# A nanobody against a Bacteroidota polyketide cyclase

The target is a polyketide cyclase from Bacteroidota: MASTITKTINIQASPERVWEFLNNLANWPQWAIHNVFSATPGENGYWNMEGPRGTQHVKMLSNQEFGILDQEFNDPVEGNWLVPCRVVAGSEGAHFMMTFTKPTAMPDEPFYKAVELIEQEMGKLKELLEKS

The starting nanobody, numbered sequentially along its chain, is: EVQVVESGGGLVQPGGSLRLSCAASGFSSGSRILLIGWYRQAPGNQHERVAIINRFGVTGYPDSVKGRFTISRDNAKNTGYLQMNSLKSEDTAVYYCATAISGEDGESKEYWGQGTQVTVSS

Co-folded model of the target and the binder:
């Protein structure tokens, strides 16, 4: 089993609109319904992202020219890690991509279940952004 | 004036059950409850979140109560519930309901109730 998985979804909206929506972490509770219950600005560019297991601190490391939407997580005990994300132009609309790396200590089943929930969230994002 | 009112606290023996209610009122018809959370605080301790539920029904619990506590909500009544089963003495605390309530423009504000005492004692 791969320890790194990339999930993609095609969204029938301009890459600019998709990128701008996602670059604002305040928009995430609208679509990331399993993982992000609320998002408020915190210190040093980090946001306080409330979720089912508690609060995570997330900074958007982004660049619109290259479609970059990387999230840097900061934990006082576990340190930092990155979730690379991209928005690129497709033949029509945009492709949004997220890459997840399983921590070595994490069992496979919980990891792949978490990825399945994220895929559902990406479907919600598509529905939201395809409304005019 | 938004109000959040808890009820259902009391004294119960170890192994018993209680059901807490959290009723929210005083907000406009265009507003909605985005989140309902239950927090507890024992003397000398910080607040601990023991349950949370979003408007889509997704829930979260810490390991200390998982499997024993169940949060639910009734959106038509603007009310949240916390079913507490298999209660232990360490569950003794003041329990607070917190709600995040949206305005029509999408901005939200957090409201807390006054707390309700839960005491688990033999």
């Amino acid at each position: 089993m791969a320890s790194t998985i990339t999930k993609t979804i095609n969204i029938q909206a301009s890459p600019e609109r998709v990128w701008e929506f996602l670059n604002n972490l305040a928009n995430w509770p609208q679509w990331a319904i399993h993982n992000v219950f609320s998002a408020t600005p915190g210190e040093n560019g980090y946001w306080n992202m409330e979720g089912p297991r508690g609060t995570q601190h997330v900074k958007m490391l982004s660049n619109q020219e290259f479609g970059i939407l990387d999230q840097e997580f900061n934990d006082p005990v576990e340190g930092n890690w990155l979730v690379p994300c991209r928005v690129v132009a497709g033949s029509e609309g945009a492709h949004f991509m997220m890459t997840f790396t399983k921590p070595t200590a994490m069992p496979d089943e919980p990891f792949y279940k978490a990825v399945e929930l994220i895929e559902q969230e990406m479907g919600k994002l598509k529905e939201l952004l395809e409304k005019s | 004036e938004v109000q959040v009112v808890e009820s259902g606290g009391g004294l119960v023996q170890p192994g018993g059950s209680l059901r807490l209610s959290c009723a929210a009122s005083g907000f406009s018809s265009g507003s909605r409850i985005l989140l309902i959370g239950w927090y507890r605080q024992a003397p000398g301790n910080q607040h601990e979140r023991v349950a949370i539920i979003n408007r889509f029904g997704v829930t979260g619990y810490p390991d200390s109560v998982k499997g024993r506590f169940t949060i639910s909500r009734d959106n038509a009544k603007n009310t949240g519930y916390l079913q507490m089963n298999s209660l232990k003495s360490e569950d003794t605390a003041v329990y607070y309901c917190a709600t995040a309530i949206s305005g029509e423009d999408g901005e939200s504000k957090e409201y807390w109730g006054q707390g309700t005492q839960v005491t688990v004692s033999s």

Every structure and binding outcome here comes from prediction, and none has been measured.

## CDR2 and the surface around target Phe37

The first mutant, combining Ile52Trp and Phe56Val in the binder's CDR2, is predicted to strongly disfavor binding. In the starting design, Ile52 rests on target Phe37 and Phe56 on target Ile33. The mutant cannot be placed reliably, and neither enlarging one hydrophobic side chain nor shrinking the other can be singled out. The start remains the incumbent, our best design so far.

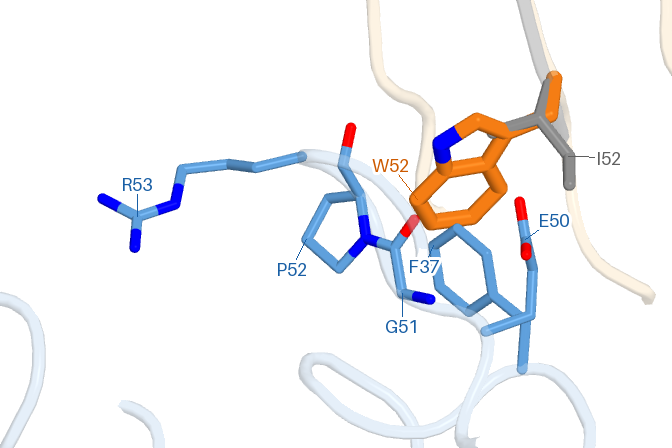
Ile52Trp overlaid on the earlier pose, with the old side chain gray, the new one orange and target residues, including Phe37 and Glu50, blue. Dashes in these pictures mark polar contacts in a single prediction; some don't hold up in repeat predictions, and the text doesn't count them.

Calculations indicate that Phe56Ile with Val58Thr strongly disfavors complex formation. Binder Val58 normally lies against target His34 and Phe37. Threonine has a similar shape but brings a hydroxyl, which may be costly to bury there. With no dependable pose and position 56 also changed, this is only an inference.

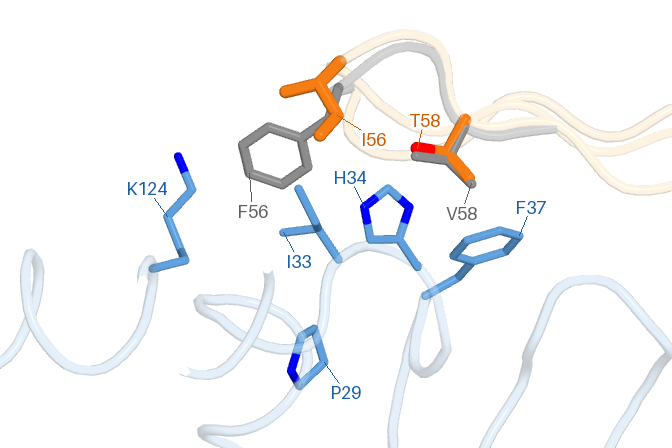
Phe56Ile and Val58Thr overlaid on the earlier pose, near target Ile33, His34 and Phe37.

Engineered into the incumbent, Phe56Tyr and Val58Asp greatly loosen predicted binding. No convincing complex emerges. Tyrosine keeps the ring that met target Ile33 but adds polarity, while aspartate puts a charge where valine touched target Phe37. Stripping water from either group could be unfavorable.

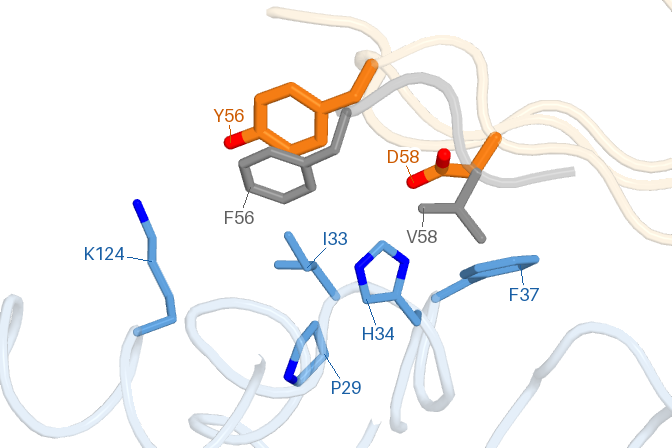
Phe56Tyr and Val58Asp with target Ile33, His34, Phe37 and Lys124.

After Ile52Tyr and Val58Ser, the expected affinity is much lower. Both original binder residues contact target Phe37, and the mutant's placement is uncertain. Tyrosine may crowd that ring, and the small, polar serine may cover it poorly.

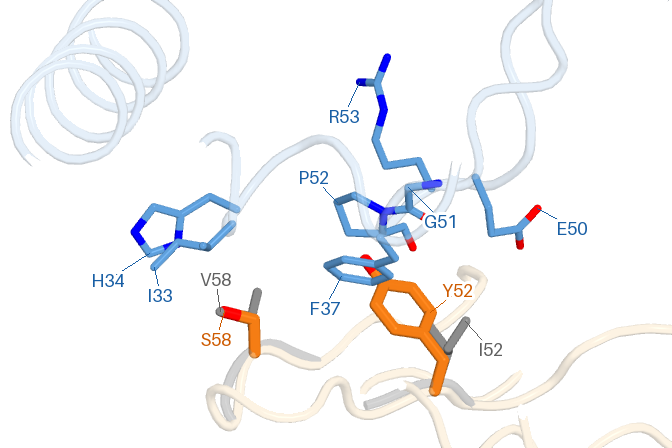
Ile52Tyr and Val58Ser overlaid on the earlier pose, near target His34, Phe37 and Glu50.

## CDR1 and CDR2 over target Ile33 and Phe37

The mutant carrying Leu35Arg and Asn54Trp shows greatly reduced binding in the prediction. In the incumbent, Leu35 and Asn54 both touch target Phe37, and Asn54 hydrogen-bonds to the backbone of target Ile33. A buried charge or a lost hydrogen bond could be responsible, but there is no trustworthy pose to tell us.

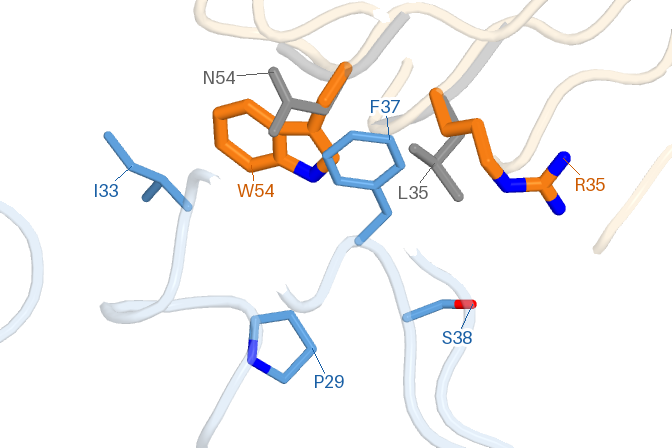
Leu35Arg and Asn54Trp overlaid on the earlier pose, near target Ile33, Phe37 and Ser38.

Leu35Val alone, within the binder's CDR1, is computed to strongly disfavor binding. Leucine's contact with target Phe37 gives way to an unresolved arrangement. Valine is also hydrophobic, so shape may matter: it branches right beside the backbone.

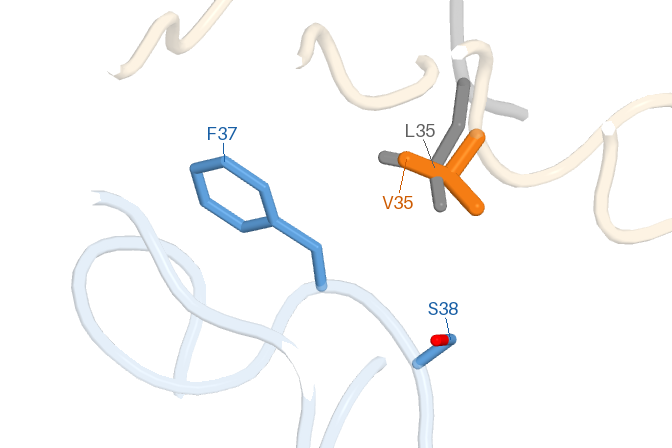
Leu35Val beside target Phe37 and Ser38.

Calculations indicate that Phe56Trp with Val58Gln strongly disfavors complex formation. A larger ring replaces the one on target Ile33, an amide replaces the valine on target His34 and Phe37, and no reliable pose results. Each polar replacement at binder position 58 has fared badly, although always alongside another mutation. The starting design is still the incumbent.

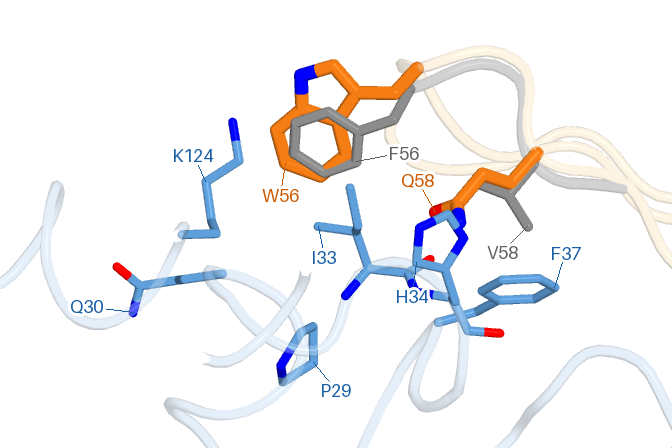
Phe56Trp and Val58Gln overlaid on the earlier pose, near target Ile33, His34 and Phe37.

Introduced into the incumbent, Leu35Ala greatly tightens predicted binding, and this mutant takes its place. Alanine still touches target Phe37, and new contacts appear in CDR3. Binder Glu107 meets target Trp47, Ser108 hydrogen-bonds to the backbone of target Ala39, and Glu110 approaches the similarly charged target Glu50.

Perhaps a methyl group lets the surfaces settle together, avoiding the bulk of leucine or arginine and the branching of valine. Since valine is also smaller than leucine, size alone cannot explain the series.

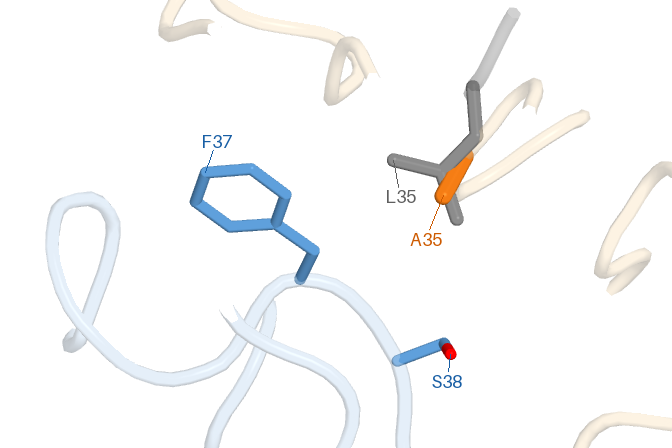
Leu35Ala beside target Phe37 and Ser38.

## CDR3 and the target's strands

After Phe56Pro and Glu110Leu, the predicted affinity is lower than that of the Leu35Ala incumbent. Proline still touches target Ile33. Leucine removes the negative charge near target Glu50 but only grazes target Thr40, and binder Glu107 loses its contact with target Trp47. Losing the aromatic ring or constraining the CDR2 backbone may outweigh any relief of repulsion.

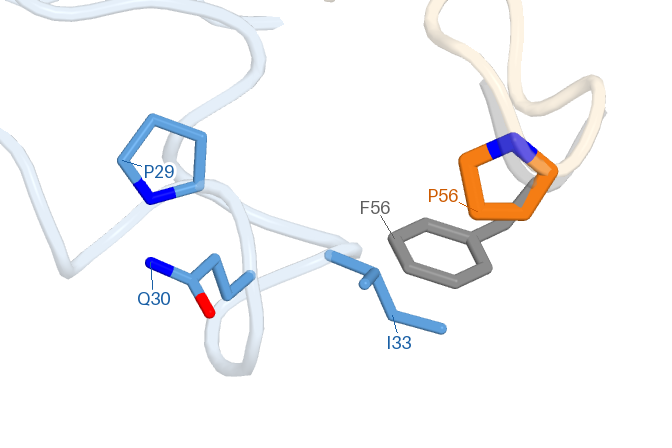
Phe56Pro with target Pro29, Gln30 and Ile33.

The mutant with Leu34Arg and Ser108Asp shows greatly reduced modelled binding. In the incumbent, Leu34 of CDR1 just brushes target Phe37 and Ser38, while Ser108 bonds to the backbone of target Ala39. Both mutations add charge at the interface, and aspartate cannot donate a hydrogen bond as serine's hydroxyl can. Without a credible pose, the cause stays open.

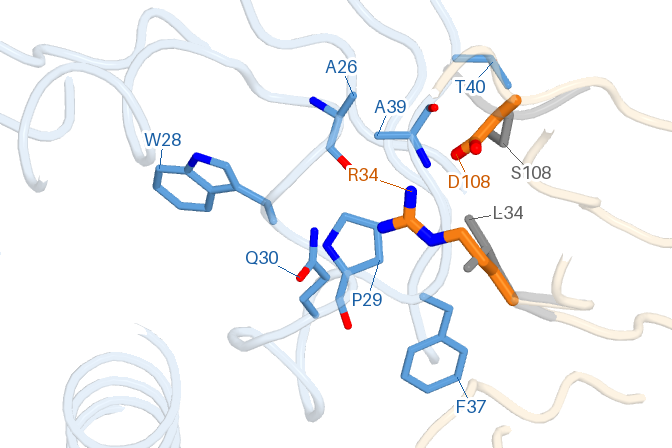
Leu34Arg and Ser108Asp overlaid on the earlier pose, near target Pro29, Phe37, Ala39 and Thr40.

Glu110Lys, within the binder's CDR3, has a roughly neutral influence on predicted binding. It turns the like-charge pairing with target Glu50 into a salt bridge. Binder Tyr39 and Ile52 also gain contacts with Glu50, and binder Arg49 with target Gly54, while binder Glu107 leaves target Trp47.

The contacts alone do not explain why so little changes. One possibility is that the salt bridge only repays the cost of removing water from its charges. The incumbent keeps Glu110.

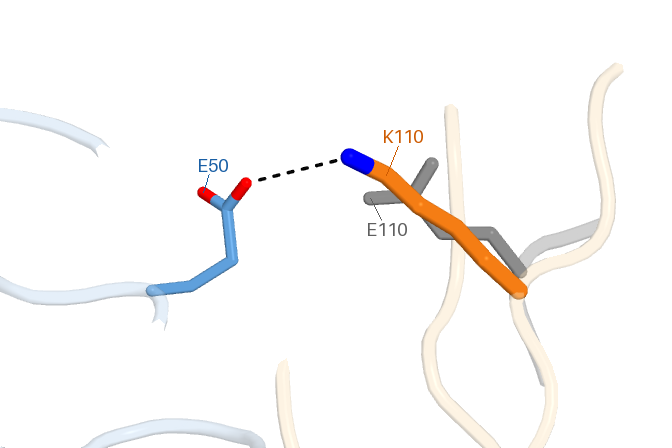
Glu110Lys beside target Glu50.

## The loops around target Gln30 and Ile33

Calculations indicate that Val58Leu with Gly106Leu favors complex formation, and both join Leu35Ala in the incumbent. Binder Val58 had been touching only target Phe37, whereas leucine reaches His34 too. In CDR3, Gly106 scarcely met target Ala26. Leu106 lies against target Phe21, Gln30 and Leu128, and its backbone hydrogen-bonds to Gln30.

Binder Leu34 and Arg55 also engage target Gln30, while some contacts along the strands go, including the bond from binder Ser108 to target Ala39. Burying more hydrophobic surface is a plausible explanation, but the credit belongs to the pair.

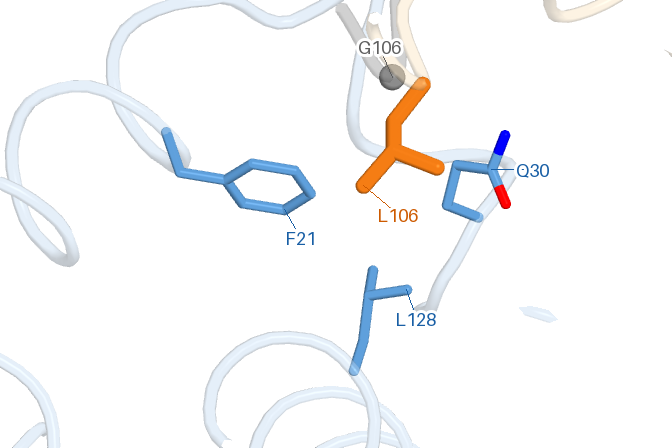
Gly106Leu with target Phe21, Gln30 and Leu128, the old binder overlaid on the new pose.

Built into this incumbent, Arg55Leu and Phe56His loosen predicted binding. Binder Arg55 hydrogen-bonded to the backbone of target Gln30, whereas leucine merely skims target Pro29. Histidine keeps the contact with target Ile33, but its smaller, more polar ring may suit that partner less well. Binder Leu34 and Ser102 also lose their contacts with Gln30, although Ser108 regains its bond to target Ala39.

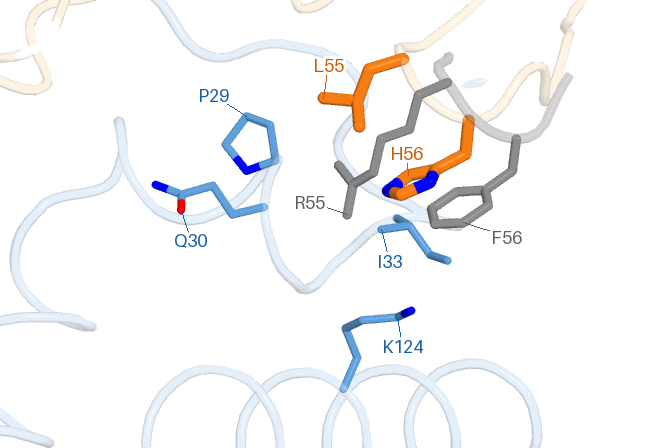
Arg55Leu and Phe56His with target Pro29, Gln30, Ile33 and Lys124.

After Phe56His and Ala100Thr, the expected affinity is lower. Histidine again meets target Ile33, and the threonine in CDR3 rests on target Ser38, which alanine hardly reached. Yet binder Leu34, Arg55 and Ser102 all let go of target Gln30. Being common to this mutant and the previous one makes Phe56His a suspect, though it has not been tested alone.

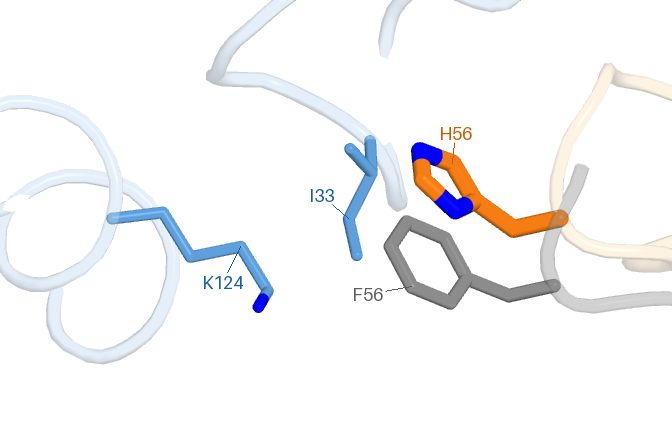
Phe56His beside target Ile33 and Lys124.

The mutant with Asn54Val and Thr59Trp, both in CDR2, shows greatly reduced binding in the prediction. Asn54 had bonded to the backbone of target Ile33 and touched Phe37, while Thr59 lay at the fringe of target Phe37 and Pro52. The binder now sits differently, with Val54 on target Met106 and Pro110 and Trp59 on target Glu109 and Lys113. Losing asparagine's hydrogen bond or adding tryptophan's bulk may destabilize the earlier pose.

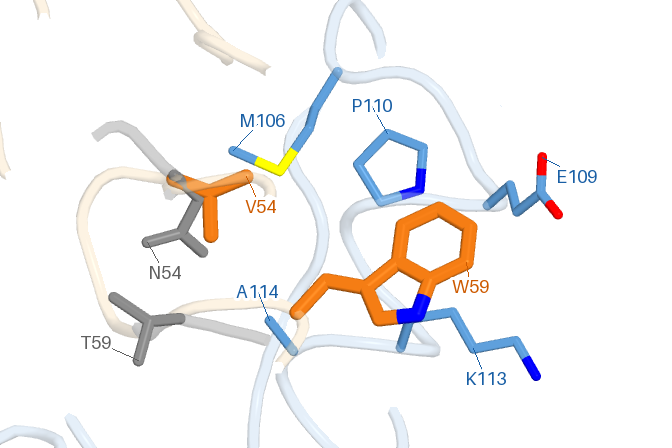
Asn54Val and Thr59Trp with target Met106, Glu109, Pro110 and Lys113, the old binder overlaid on the new pose.

Arg32Lys in CDR1, together with Ser102Leu in CDR3, is computed to favor binding, and this mutant becomes the incumbent. Both old residues hydrogen-bonded to target Gln30. Lys32 now makes only glancing contact with it, as does Leu102 with target Ala26.

Elsewhere, binder Leu34 shifts from target Gln30 to Pro29, Leu58 gains target Ile33, and Arg49 recovers a bond to the backbone of target Pro52. Binder Arg55 loses its bond to Gln30, and Leu106 leaves target Phe21. The mutated residues' own contacts do not explain the gain, which may come from this resettling.

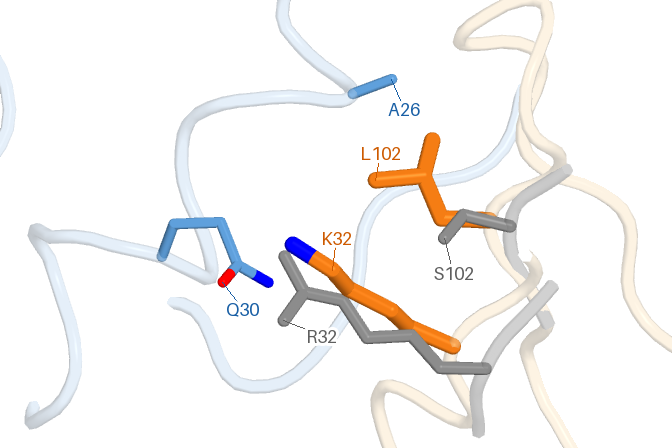
Arg32Lys and Ser102Leu with target Ala26 and Gln30, the old binder overlaid on the new pose.

## The whole interface

The best design carries Arg32Lys, Leu35Ala, Val58Leu, Ser102Leu and Gly106Leu. It is predicted to bind far better than the start, with a confidently modelled interface.

Its sequence is: EVQVVESGGGLVQPGGSLRLSCAASGFSSGSKILAIGWYRQAPGNQHERVAIINRFGLTGYPDSVKGRFTISRDNAKNTGYLQMNSLKSEDTAVYYCATAILGEDLESKEYWGQGTQVTVSS

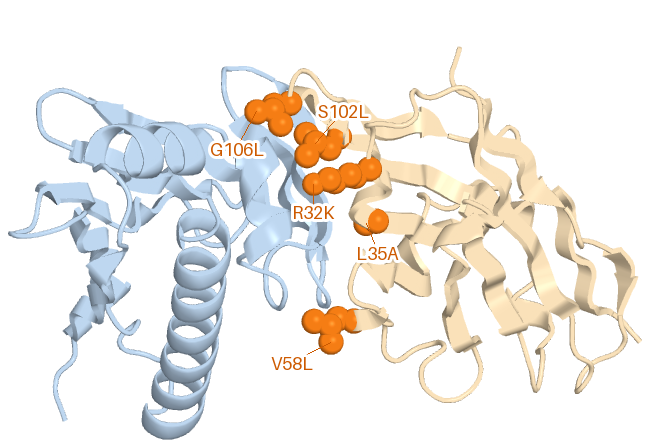
The final complex, with the target pale blue, the binder pale orange and the side chains that differ from the start as orange spheres.

The predictions favor a closely fitted hydrophobic surface over target Ile33 and Phe37. On the binder, this means alanine at 35, the only gain traced to a single mutation, along with isoleucine at 52, phenylalanine at 56 and leucine at 58. Binder Leu34 extends that surface over target Pro29 and Ser38.

Polar contacts surround this patch. Binder Asn54 bonds to the backbone of target Ile33, and Ser108 to that of target Ala39. Framework Arg49, never mutated, forms a salt bridge with target Glu50 and bonds to the backbone of target Gly51 and Pro52. Binder Lys32, Leu102 and Leu106 are favored only as members of pairs, and Leu106 ends with a backbone hydrogen bond to target Asn24.

The predictions argue against valine at binder position 35, and see no clear benefit in lysine at 110. Less certainly, because the evidence comes from double mutants, they disfavor large aromatics at 52, polar residues at 58, arginine at 34 or 35, aspartate at 108, and replacing Asn54 or Phe56.